# Substitutions in an antibody against a cupin domain

A lysine on one of the target's strands offers a positive charge among histidines and hydrophobic side chains. The target is a cupin type-2 domain-containing protein from Chloroflexota, possibly just one domain of it, and the binder is an antibody Fv. All structures and binding outcomes here are computed predictions, not measurements.

Target sequence: MPIQAKNSEVSARSIKVVEGKETHGDIRMKLMMSGDQMNMLEIKYAPGAGAPLHIHQHETVCYVVEGKVRITVGEEVFELGAGDSCIHPAGIPHGIEGVEQATVLEIKSPAQAIEQFLGTTS

Starting design: VH: EVQLVESGGGLVRPGRSLRLSCTVSGFTSDNYITSWVRQAPGKGLEWISFILSSSGGGTKEYAASVKGRFTISRDDSKNIAYLQMNSLKTEDTAVYYCTRLEYWYDGEIFLVEPIVWGQGTTVTVSS VL: DIQMTQSPSSLSASVGDRVTITCRTSQDVLAFLAWYQQKPGKAPKLLIFDADELDTGVPSRFSGSGSGTVFTLTISSLQPEDFAAYYCQQLKEAPYTFGQGTRLEIK

This is the structural model for those sequences.
């Protein structure tokens, strides 16, 4: 298990599906750190790229590194820019969209059981 | 650089059993799906079974064509997956491939690595 | 089970041609679709994963597009080594079914 990562050496991946829903636009993710109790992700949003409202059962803390994003949490909609942060409470619908090219750090709990997601039933 | 090598293929008579092995080498994740896919002579590809890694709960699934006759399993200490094929029929004649899909999932985002295929092992079921 | 239908089933083309192969799914598979190339006597070779991502080492003349229920594989300028069979596979839910294949032959 690596204890440090050089950002330039971490491969980016496209995010195309979030909790069974397709994303729109170009969204790239780097898994920067993966620990026993939390993960750190760096996510880059192209302008207008985002995920529709979705729900998960763990808290996510977000920090905007650069650019601007529009965030929905429950019924609230707000914009965050560089230096701003928010929390996505467990069990609350949320979504995020790049207003412009944006980089966001997300910190959340590690992997969950995956059998249902892998389509062992429809 | 994950690599898969199948073994255990051969010629067997109908009604008999055969066990295939899939040996995995190279750097691997703890989160993966191992599958068996077969191709009968002159035919298309048919997925037949998968097994999740222990981190994914070890769930197994089978295609209807083999359910009840084939059993997938794994030995994590040796990085080997097995396909036990019982009550073999002539229509089970095929090249058998193992595949590995490594994934990352955090309850929200699901990402898969490109699927890796072995080179196949041939099973011929003939009188 | 999710039914996978490729069109055309076979295709004759010349070196340098642009070709498009379509894969239609009976249910929404989101972006979970892969494309393979297979030459006689060889294992399938992954070309495209996640509908439009090229696997490492795959030439840029190959491209994938689509989402949901309709997907395409395009080869922008055929090379001699591209004459092969092509398969799509959905990876949304088990059984992870394949299309019936498209045979691409030299004209």
């Amino acid at each position: 298990m690596p204890i440090q990562a050089k950002n330039s050496e971490v491969s980016a991946r496209s995010i195309k599906v979030v909790e069974g829903k397709e994303t729109h636009g170009d969204i790239r993710m780097k898994l920067m750190m993966s620990g026993d109790q939390m993960n750190m992700l760096e996510i880059k949003y192209a302008p207008g790229a985002g995920a529709p409202l979705h729900i998960h059962q763990h808290e996510t803390v977000c920090y905007v590194v650069e650019g601007k994003v529009r965030i929905t949490v429950g019924e609230e909609v707000f914009e965050l820019g560089a230096g701003d942060s928010c929390i996505h409470p467990a069990g609350i619908p949320h979504g995020i969209e790049g207003v412009e090219q944006a980089t966001v750090l997300e910190i959340k709990s590690p992997a969950q059981a995956i059998e249902q997601f892998l389509g062992t039933t429809s | 650089e994950v690599q898969l090598v199948e073994s255990g293929g051969g010629l067997v008579r109908p009604g008999r059993s055969l066990r295939l092995s899939c040996t995995v080498s190279g750097f691997t994740s703890d989160n993966y799906i191992t599958s068996w896919v077969r191709q009968a002579p002159g035919k298309g590809l048919e997925w037949i079974s998968f097994i999740l890694s222990s981190s994914g709960g070890g769930t197994k699934e089978y295609a209807a064509s083999v359910k009840g006759r084939f059993t997938i399993s794994r030995d994590d200490s040796k990085n080997i997956a097995y396909l036990q094929m019982n009550s073999l029929k002539t229509e089970d004649t095929a090249v058998y491939y193992c595949t590995r899909l490594e994934y990352w999932y955090d309850g929200e985002i699901f990402l898969v690595e490109p699927i890796v295929w072995g080179q196949g092992t041939t099973v011929t079921v003939s009188s | 089970d999710i039914q996978m239908t490729q069109s055309p089933s076979s295709l004759s083309a010349s070196v340098g041609d642009r070709v498009t192969i379509t894969c239609r799914t009976s249910q929404d598979v989101l972006a979970f679709l892969a494309w393979y190339q297979q030459k006689p006597g060889k294992a399938p070779k992954l070309l495209i994963f996640d509908a439009d991502e090229l696997d490492t080492g795959v030439p840029s003349r190959f491209s994938g597009s689509g989402s949901g229920t309709v997907f395409t594989l395009t080869i922008s300028s055929l090379q001699p080594e591209d004459f092969a069979a092509y398969y799509c596979q959905q990876l949304k839910e088990a059984p992870y079914t394949f299309g019936q294949g498209t045979r691409l032959e030299i004209k």

Numbering runs sequentially along each chain, without an antibody numbering scheme. Each variant is built on and compared with the reference, the best design so far.

## Light-chain p.Asp52Met/p.Ala94Thr

Q: May I ask whether p.Asp52Met/p.Ala94Thr loosens the predicted hold on the target?

A: Yes, greatly, and no reliable pose emerges. In the reference, CDR-L2 Asp52 forms a salt bridge with target Lys16, which neutral methionine cannot do. Ala94 in CDR-L3 has no steady contact. The lost charge is a plausible cause, but is not isolated.

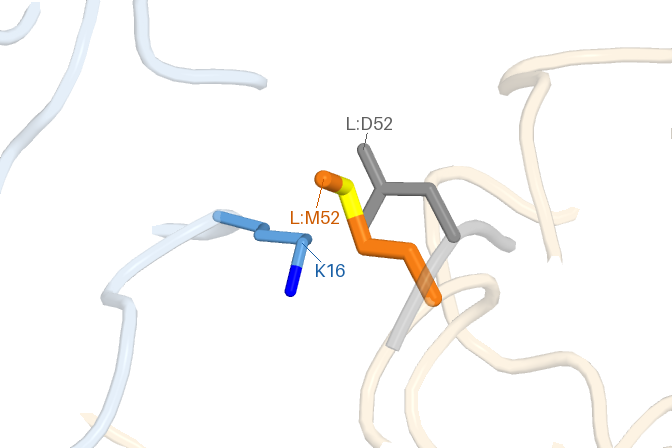
Light-chain p.Asp52Met near target Lys16, with the old side chain gray, the new one orange and the target blue. Dashes in these pictures mark polar contacts in a single prediction; the text follows the consensus of the predictions, so the two can differ.

## Heavy-chain p.Tyr105Met/p.Leu111Ser

Q: Before I order p.Tyr105Met/p.Leu111Ser, does it hurt predicted binding?

A: Yes, badly, leaving the placement uncertain. Within CDR-H3, Tyr105 rests against target Gln112, Ile114 and Phe117, and Leu111 against target Arg13. Losing a broad ring and a hydrophobic branch probably removes useful packing.

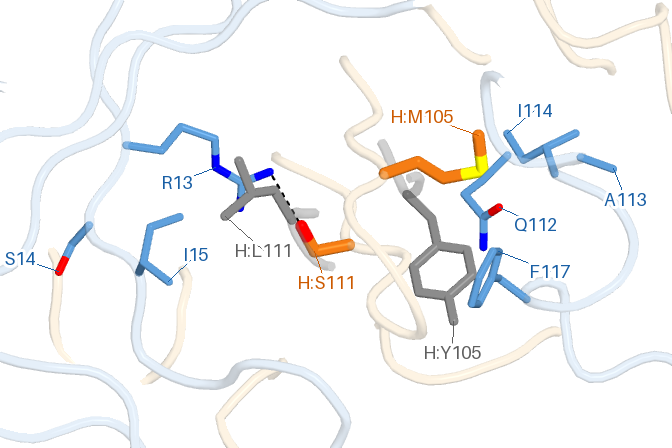
Heavy-chain p.Tyr105Met/p.Leu111Ser near target Arg13, Gln112, Ile114 and Phe117.

## Heavy-chain p.Phe50Asp/p.Tyr105Arg/p.Leu111Ala

Q: What would you expect p.Phe50Asp/p.Tyr105Arg/p.Leu111Ala to do to binding strength?

A: Probably weaken it severely; the model finds no convincing arrangement. The same CDR-H3 positions change, along with CDR-H2 Phe50, which lies against target Thr120. Charged or small residues seem poor replacements for these packing side chains.

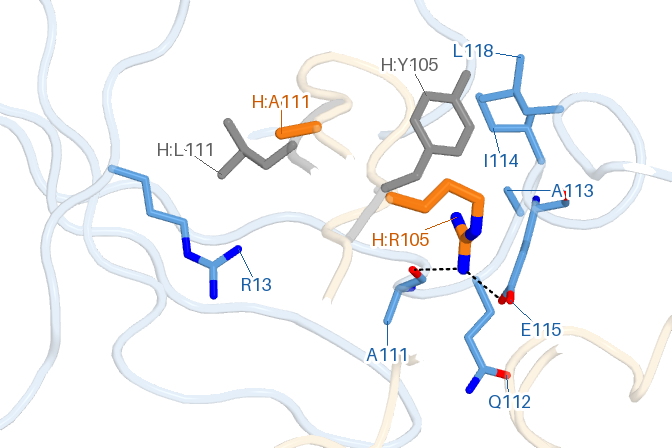
Heavy-chain p.Tyr105Arg/p.Leu111Ala near target Arg13, Gln112 and Ile114.

## Heavy-chain p.Phe50Leu/p.Asp106Met, light-chain p.Asp52Glu

Q: How do p.Phe50Leu/p.Asp106Met and p.Asp52Glu affect computed affinity?

A: It falls steeply, with no dependable pose. Methionine cannot reproduce the salt bridge from CDR-H3 Asp106 to target Lys108, the strand lysine. Leu50 offers target Thr120 less surface, while Glu52 keeps the charge that faces target Lys16 but lengthens its reach. Any of these could contribute.

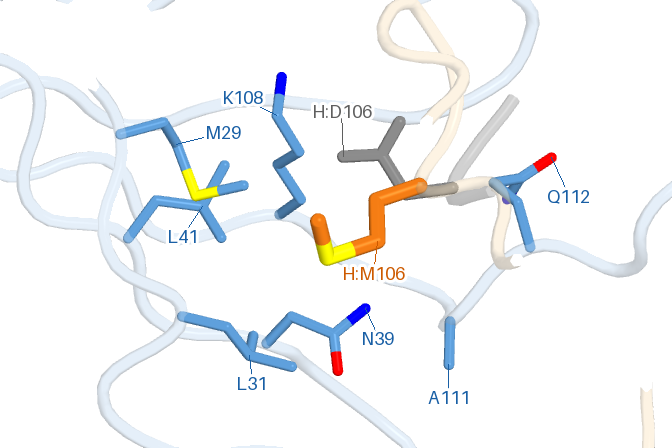
Heavy-chain p.Asp106Met near target Leu41 and Lys108.

## Heavy-chain p.Leu52Arg/p.Phe110Gly

Q: Can p.Leu52Arg/p.Phe110Gly out-bind the reference in the prediction?

A: Yes, and it becomes the reference. In CDR-H2, Leu52 packs against target Glu115 and Leu118, whereas Arg52 hydrogen-bonds to target Gln116 and the backbone of Phe117 and Leu118. In CDR-H3, Phe110 covers target Ile114, Phe117 and Leu118, while glycine only grazes Phe117.

Heavy-chain Leu101 and Tyr103 now pack against target Leu118 and Phe117, respectively. Removing the ring may let this target loop settle where arginine's hydrogen-bond donors can hold it.

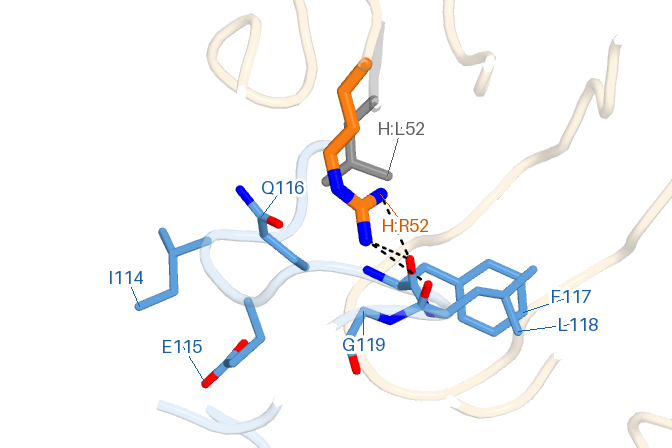
Heavy-chain p.Leu52Arg near target Glu115, Gln116, Phe117 and Leu118.

## Heavy-chain p.Asp106Ser/p.Gly107Arg, light-chain p.Leu30Met

Q: Do p.Asp106Ser/p.Gly107Arg and p.Leu30Met reduce the modelled grip?

A: Yes, drastically, and the pose becomes unreliable. Ser106 lacks the charge to pair with target Lys108. Arginine may crowd the spot where Gly107 skims target Glu19, Ala113 and Glu115. CDR-L1 also loses the leucine lying against target Val17, Gly20 and Glu22.

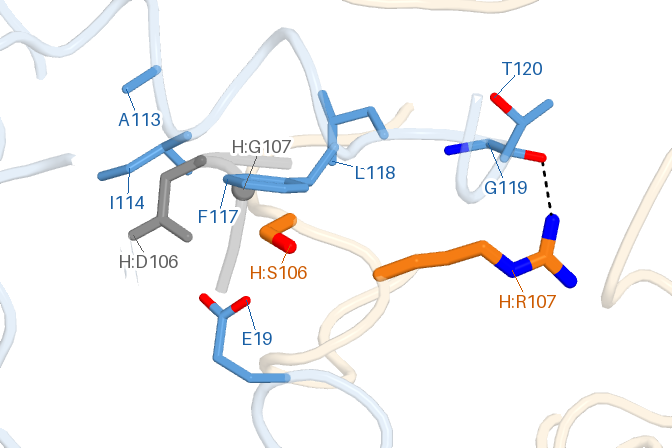
Heavy-chain p.Asp106Ser/p.Gly107Arg near target Glu19, Ala113 and Phe117.

## Light-chain p.Phe32Leu/p.Glu93Thr

Q: Would ordering p.Phe32Leu/p.Glu93Thr mean a cost in predicted binding?

A: Yes, a large one. CDR-L1 Phe32 spans target Val17, Phe117 and Leu118, but leucine only brushes Leu118. In CDR-L3, Thr93 sits closer against target Thr120 and Thr121 than glutamate does. That apparently cannot make up for the missing ring.

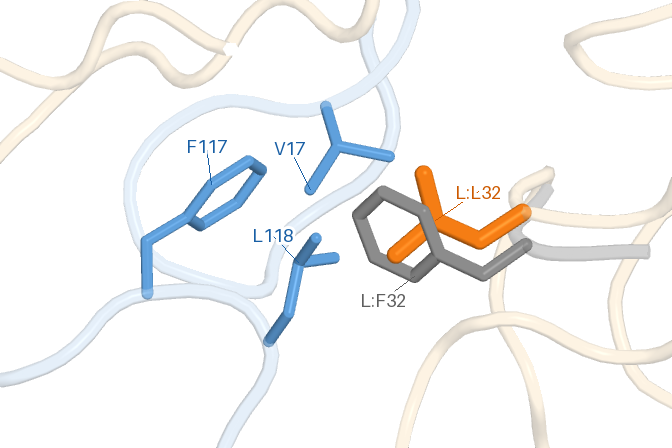
Light-chain p.Phe32Leu near target Val17, Phe117 and Leu118.

## Heavy-chain p.Arg52Gln, light-chain p.Leu30Ile/p.Ala31Thr

Q: What should I expect of binding with p.Arg52Gln and p.Leu30Ile/p.Ala31Thr?

A: Probably weaker binding. Gln52 rests on target Thr120 without arginine's hydrogen bonds, perhaps because it is shorter and has fewer donors. In CDR-L1, Ile30 loses contact with target Glu22, and Thr31 meets target Lys16 more loosely than alanine does.

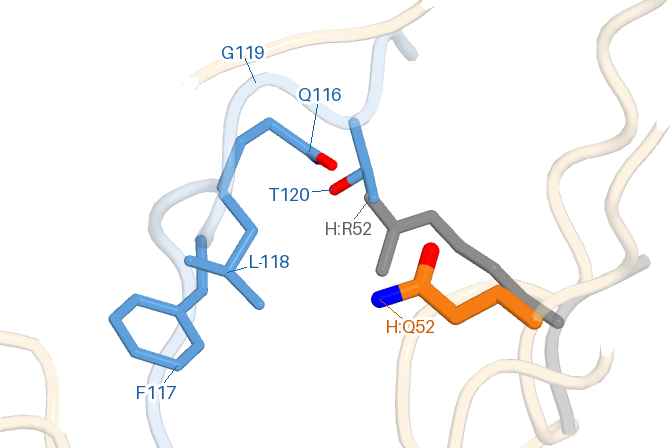
Heavy-chain p.Arg52Gln near target Gln116, Phe117, Leu118 and Thr120.

## Heavy-chain p.Arg52Leu/p.Trp104Phe/p.Val112Ile/p.Pro114Gly

Q: Please evaluate the predicted affinity of p.Arg52Leu/p.Trp104Phe/p.Val112Ile/p.Pro114Gly.

A: It decreases. Leu52 cannot make arginine's hydrogen bonds. In CDR-H3, Trp104 packs against target Leu31, Asn39 and Leu41 and hydrogen-bonds to Ser34; the smaller phenylalanine reaches only Met29 and Leu31. Ile112 keeps the backbone bond to target Arg13 but leaves Phe117, and position 114 has no steady contact either way.

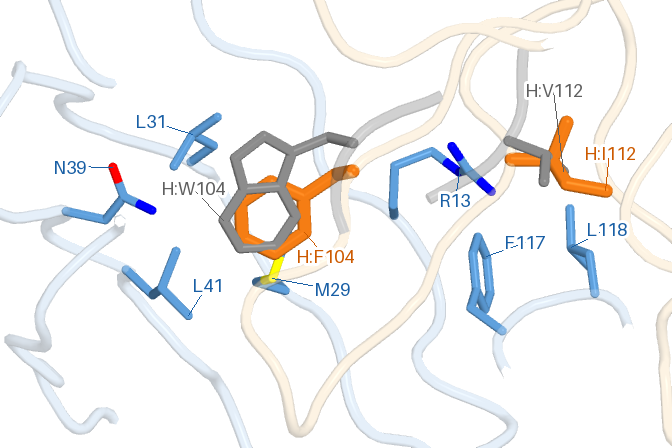
Heavy-chain p.Trp104Phe/p.Val112Ile near target Arg13, Met29, Leu31 and Leu41.

## Heavy-chain p.Gly56Ser/p.Thr59Asn

Q: Is p.Gly56Ser/p.Thr59Asn predicted to beat the reference?

A: No, it roughly ties, and the reference stays. In CDR-H2, position 56 loses its backbone hydrogen bond to target Gln116, while Asn59 gains a bond to that same residue. The exchange may simply balance out.

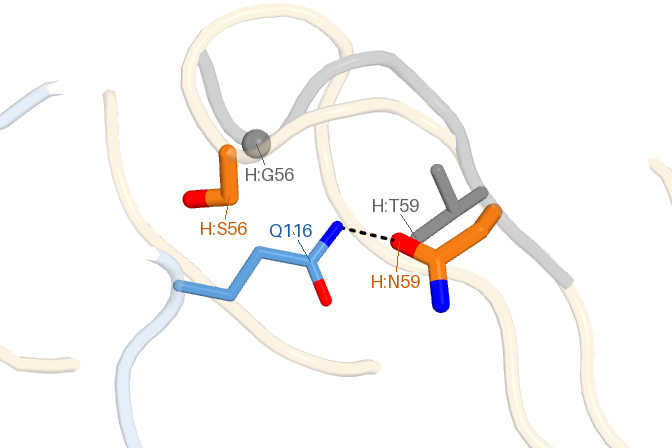
Heavy-chain p.Gly56Ser/p.Thr59Asn near target Gln116.

## Heavy-chain p.Phe50Met/p.Glu113Asp

Q: Might p.Phe50Met/p.Glu113Asp loosen the computed hold?

A: No, it is about the same, and the variant is not kept. CDR-H3 Asp113 preserves glutamate's salt bridge with target Arg13, suggesting that either acid serves. Phe50 now only grazes target Leu118, so little is lost when methionine makes no steady contact.

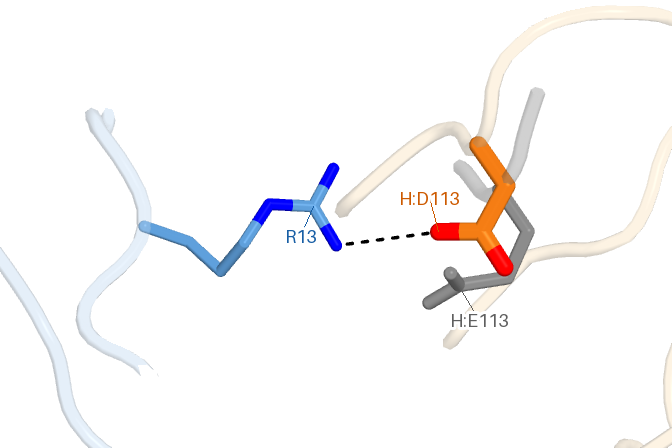
Heavy-chain p.Glu113Asp near target Arg13.

## Heavy-chain p.Arg52Leu/p.Gly110Phe/p.Val112Ile/p.Pro114Lys

Q: Before p.Arg52Leu/p.Gly110Phe/p.Val112Ile/p.Pro114Lys goes on the order sheet, does predicted binding suffer?

A: Yes, it does. Restoring Leu52 and Phe110 recovers packing around target Ile114 and Glu115 but gives up the hydrogen bonds to Gln116 and the backbone beyond it, apparently a poor trade. Ile112 still bonds to target Arg13 through its backbone, and Lys114 finds no steady partner.

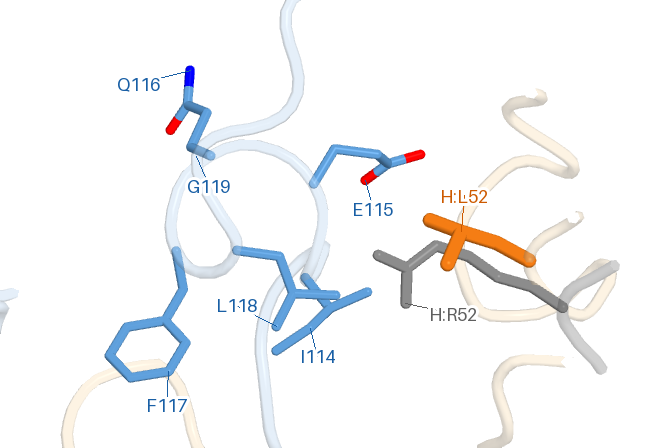
Heavy-chain p.Arg52Leu near target Glu115, Gln116, Phe117 and Leu118.

## Heavy-chain p.Leu101Trp/p.Tyr105Val/p.Asp106Ser, light-chain p.Ala94Pro

Q: What would you expect from p.Leu101Trp/p.Tyr105Val/p.Asp106Ser with p.Ala94Pro?

A: Probably much weaker binding, with no trustworthy pose. CDR-H3 loses the ring against target Ala113, Glu115 and Phe117 and the acid paired with Lys108. Trp101 adds bulk where leucine meets target Leu118, and proline constrains CDR-L3 near target Gly119. Their separate effects are unknown.

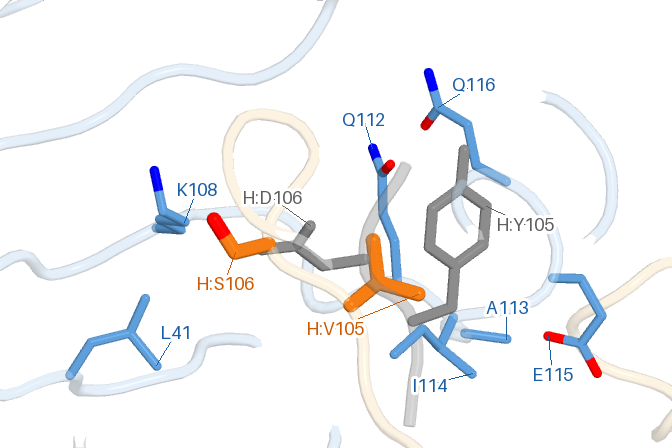
Heavy-chain p.Tyr105Val/p.Asp106Ser near target Lys108, Ala113 and Glu115.

## Light-chain p.Val29Ile/p.Phe32Tyr/p.Tyr96Phe

Q: What is the effect of p.Val29Ile/p.Phe32Tyr/p.Tyr96Phe on modelled affinity?

A: It increases, making this the reference. Tyr32 retains the aromatic packing against target Val17, Phe117 and Leu118. In CDR-L3, Phe96 gives up tyrosine's hydrogen bond to the backbone of target Leu118 but packs against both Leu118 and Gly119. Position 29 has no steady contact before or after. A snugger fit around the target loop is possible, though no single substitution can be credited.

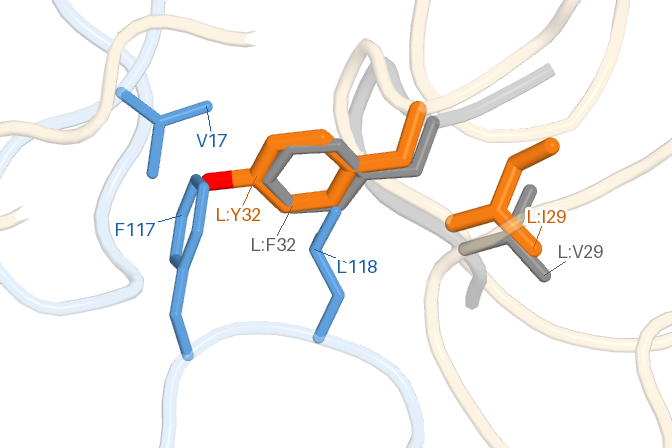
Light-chain p.Val29Ile/p.Phe32Tyr near target Val17, Phe117 and Leu118.

## Heavy-chain p.Tyr103Phe/p.Val112Ile/p.Pro114Lys, light-chain p.Asp50Thr

Q: Can p.Tyr103Phe/p.Val112Ile/p.Pro114Lys with p.Asp50Thr out-bind the reference in the model?

A: Yes, and all four substitutions carry forward. Phe103 stays against target Phe117, Ile112 shifts its packing from target Phe117 to Leu118, and Lys114 makes no steady contact. In CDR-L2, Thr50 gives up a salt bridge with target Arg13 and a backbone bond to Lys16, while light-chain Glu53 switches from Lys16 to Arg13. These exchanges do not clearly explain the gain.

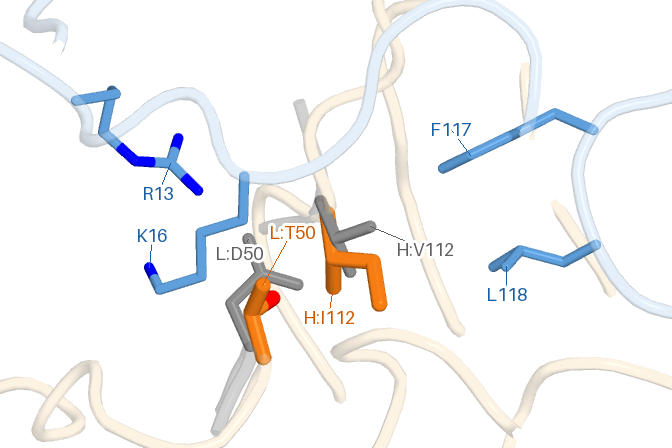
Heavy-chain p.Val112Ile and light-chain p.Asp50Thr near target Arg13, Lys16, Phe117 and Leu118.

## Light-chain p.Tyr32Phe/p.Thr50Asp

Q: Does p.Tyr32Phe/p.Thr50Asp reduce the predicted hold?

A: Yes, it does. Phe32 touches the same target residues as tyrosine, and Asp50 regains target Arg13 as light-chain Glu53 returns to Lys16. At least one of Tyr32 and Thr50 therefore seems useful, and a restored salt bridge does not guarantee improvement.

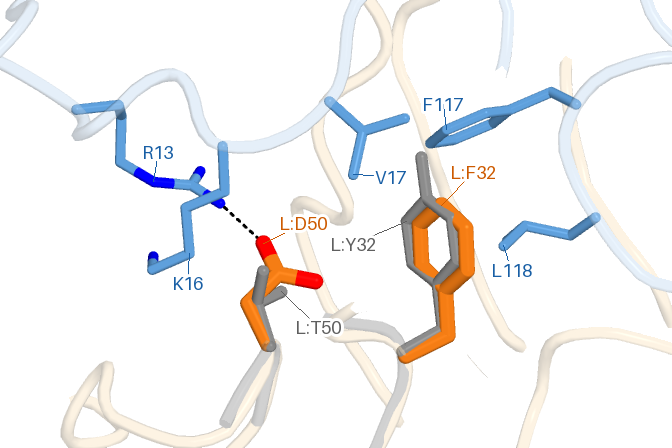
Light-chain p.Tyr32Phe/p.Thr50Asp near target Arg13, Lys16, Val17 and Phe117.

## Heavy-chain p.Gly56Thr/p.Gly107Val, light-chain p.Phe49Leu

Q: Before I order p.Gly56Thr/p.Gly107Val with p.Phe49Leu, is binding expected to suffer?

A: Yes, severely. Val107 presses against target His56, His58 and Gln112, where glycine only skims nearby residues. Thr56 loses the backbone bond to target Gln116, and heavy-chain Arg52 also lets go of Gln116. Framework Leu49 loses a faint contact with target Arg13. Branched side chains replacing the glycines may disturb the fit.

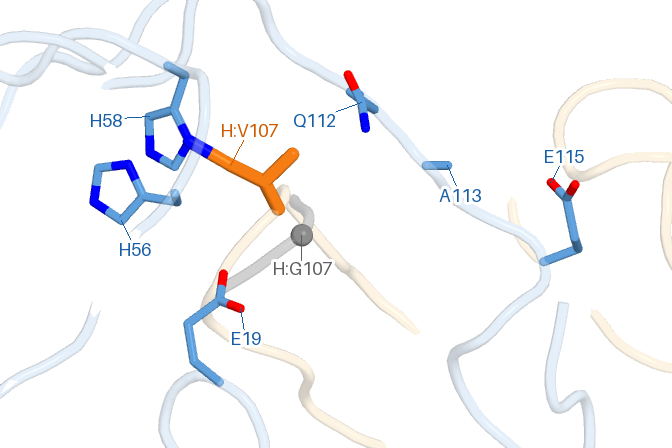
Heavy-chain p.Gly107Val near target His56, His58 and Gln112.

## What this target wants from a binder

The best design carries heavy-chain p.Leu52Arg/p.Tyr103Phe/p.Phe110Gly/p.Val112Ile/p.Pro114Lys and light-chain p.Val29Ile/p.Phe32Tyr/p.Asp50Thr/p.Tyr96Phe. Its predicted binding is far better than the starting design's, with a confidently modelled interface.

Final design: VH: EVQLVESGGGLVRPGRSLRLSCTVSGFTSDNYITSWVRQAPGKGLEWISFIRSSSGGGTKEYAASVKGRFTISRDDSKNIAYLQMNSLKTEDTAVYYCTRLEFWYDGEIGLIEKIVWGQGTTVTVSS VL: DIQMTQSPSSLSASVGDRVTITCRTSQDILAYLAWYQQKPGKAPKLLIFTADELDTGVPSRFSGSGSGTVFTLTISSLQPEDFAAYYCQQLKEAPFTFGQGTRLEIK

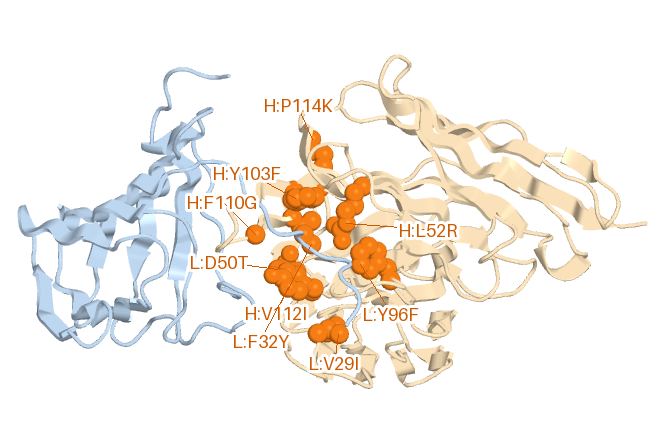
The whole final complex, target pale blue and binder pale orange, with side chains that differ from the start as orange spheres.

The predictions favor acids facing the target's basic residues: heavy-chain Asp106 and Glu108 at Lys108, and light-chain Asp52 and Glu53 at Lys16 and Arg13. Heavy-chain Glu108 also hydrogen-bonds to target His54 and His56, though it is never varied.

Around target Gln116 to Gly119, they favor heavy-chain Arg52 as a hydrogen-bond donor, paired with the small Gly110, and aromatic rings at heavy-chain 103 and 105 and light-chain 32 and 96. Heavy-chain Trp104 supplies a large ring against the target's strands, and Leu111 packs against target Arg13 and Met29.

The predictions disfavor neutralizing heavy-chain Asp106, removing the rings at heavy-chain 105 or light-chain 32, shrinking heavy-chain Leu111, enlarging heavy-chain Gly107, and replacing heavy-chain Arg52 or light-chain Asp52. Because every variant combines substitutions, these preferences remain inferences.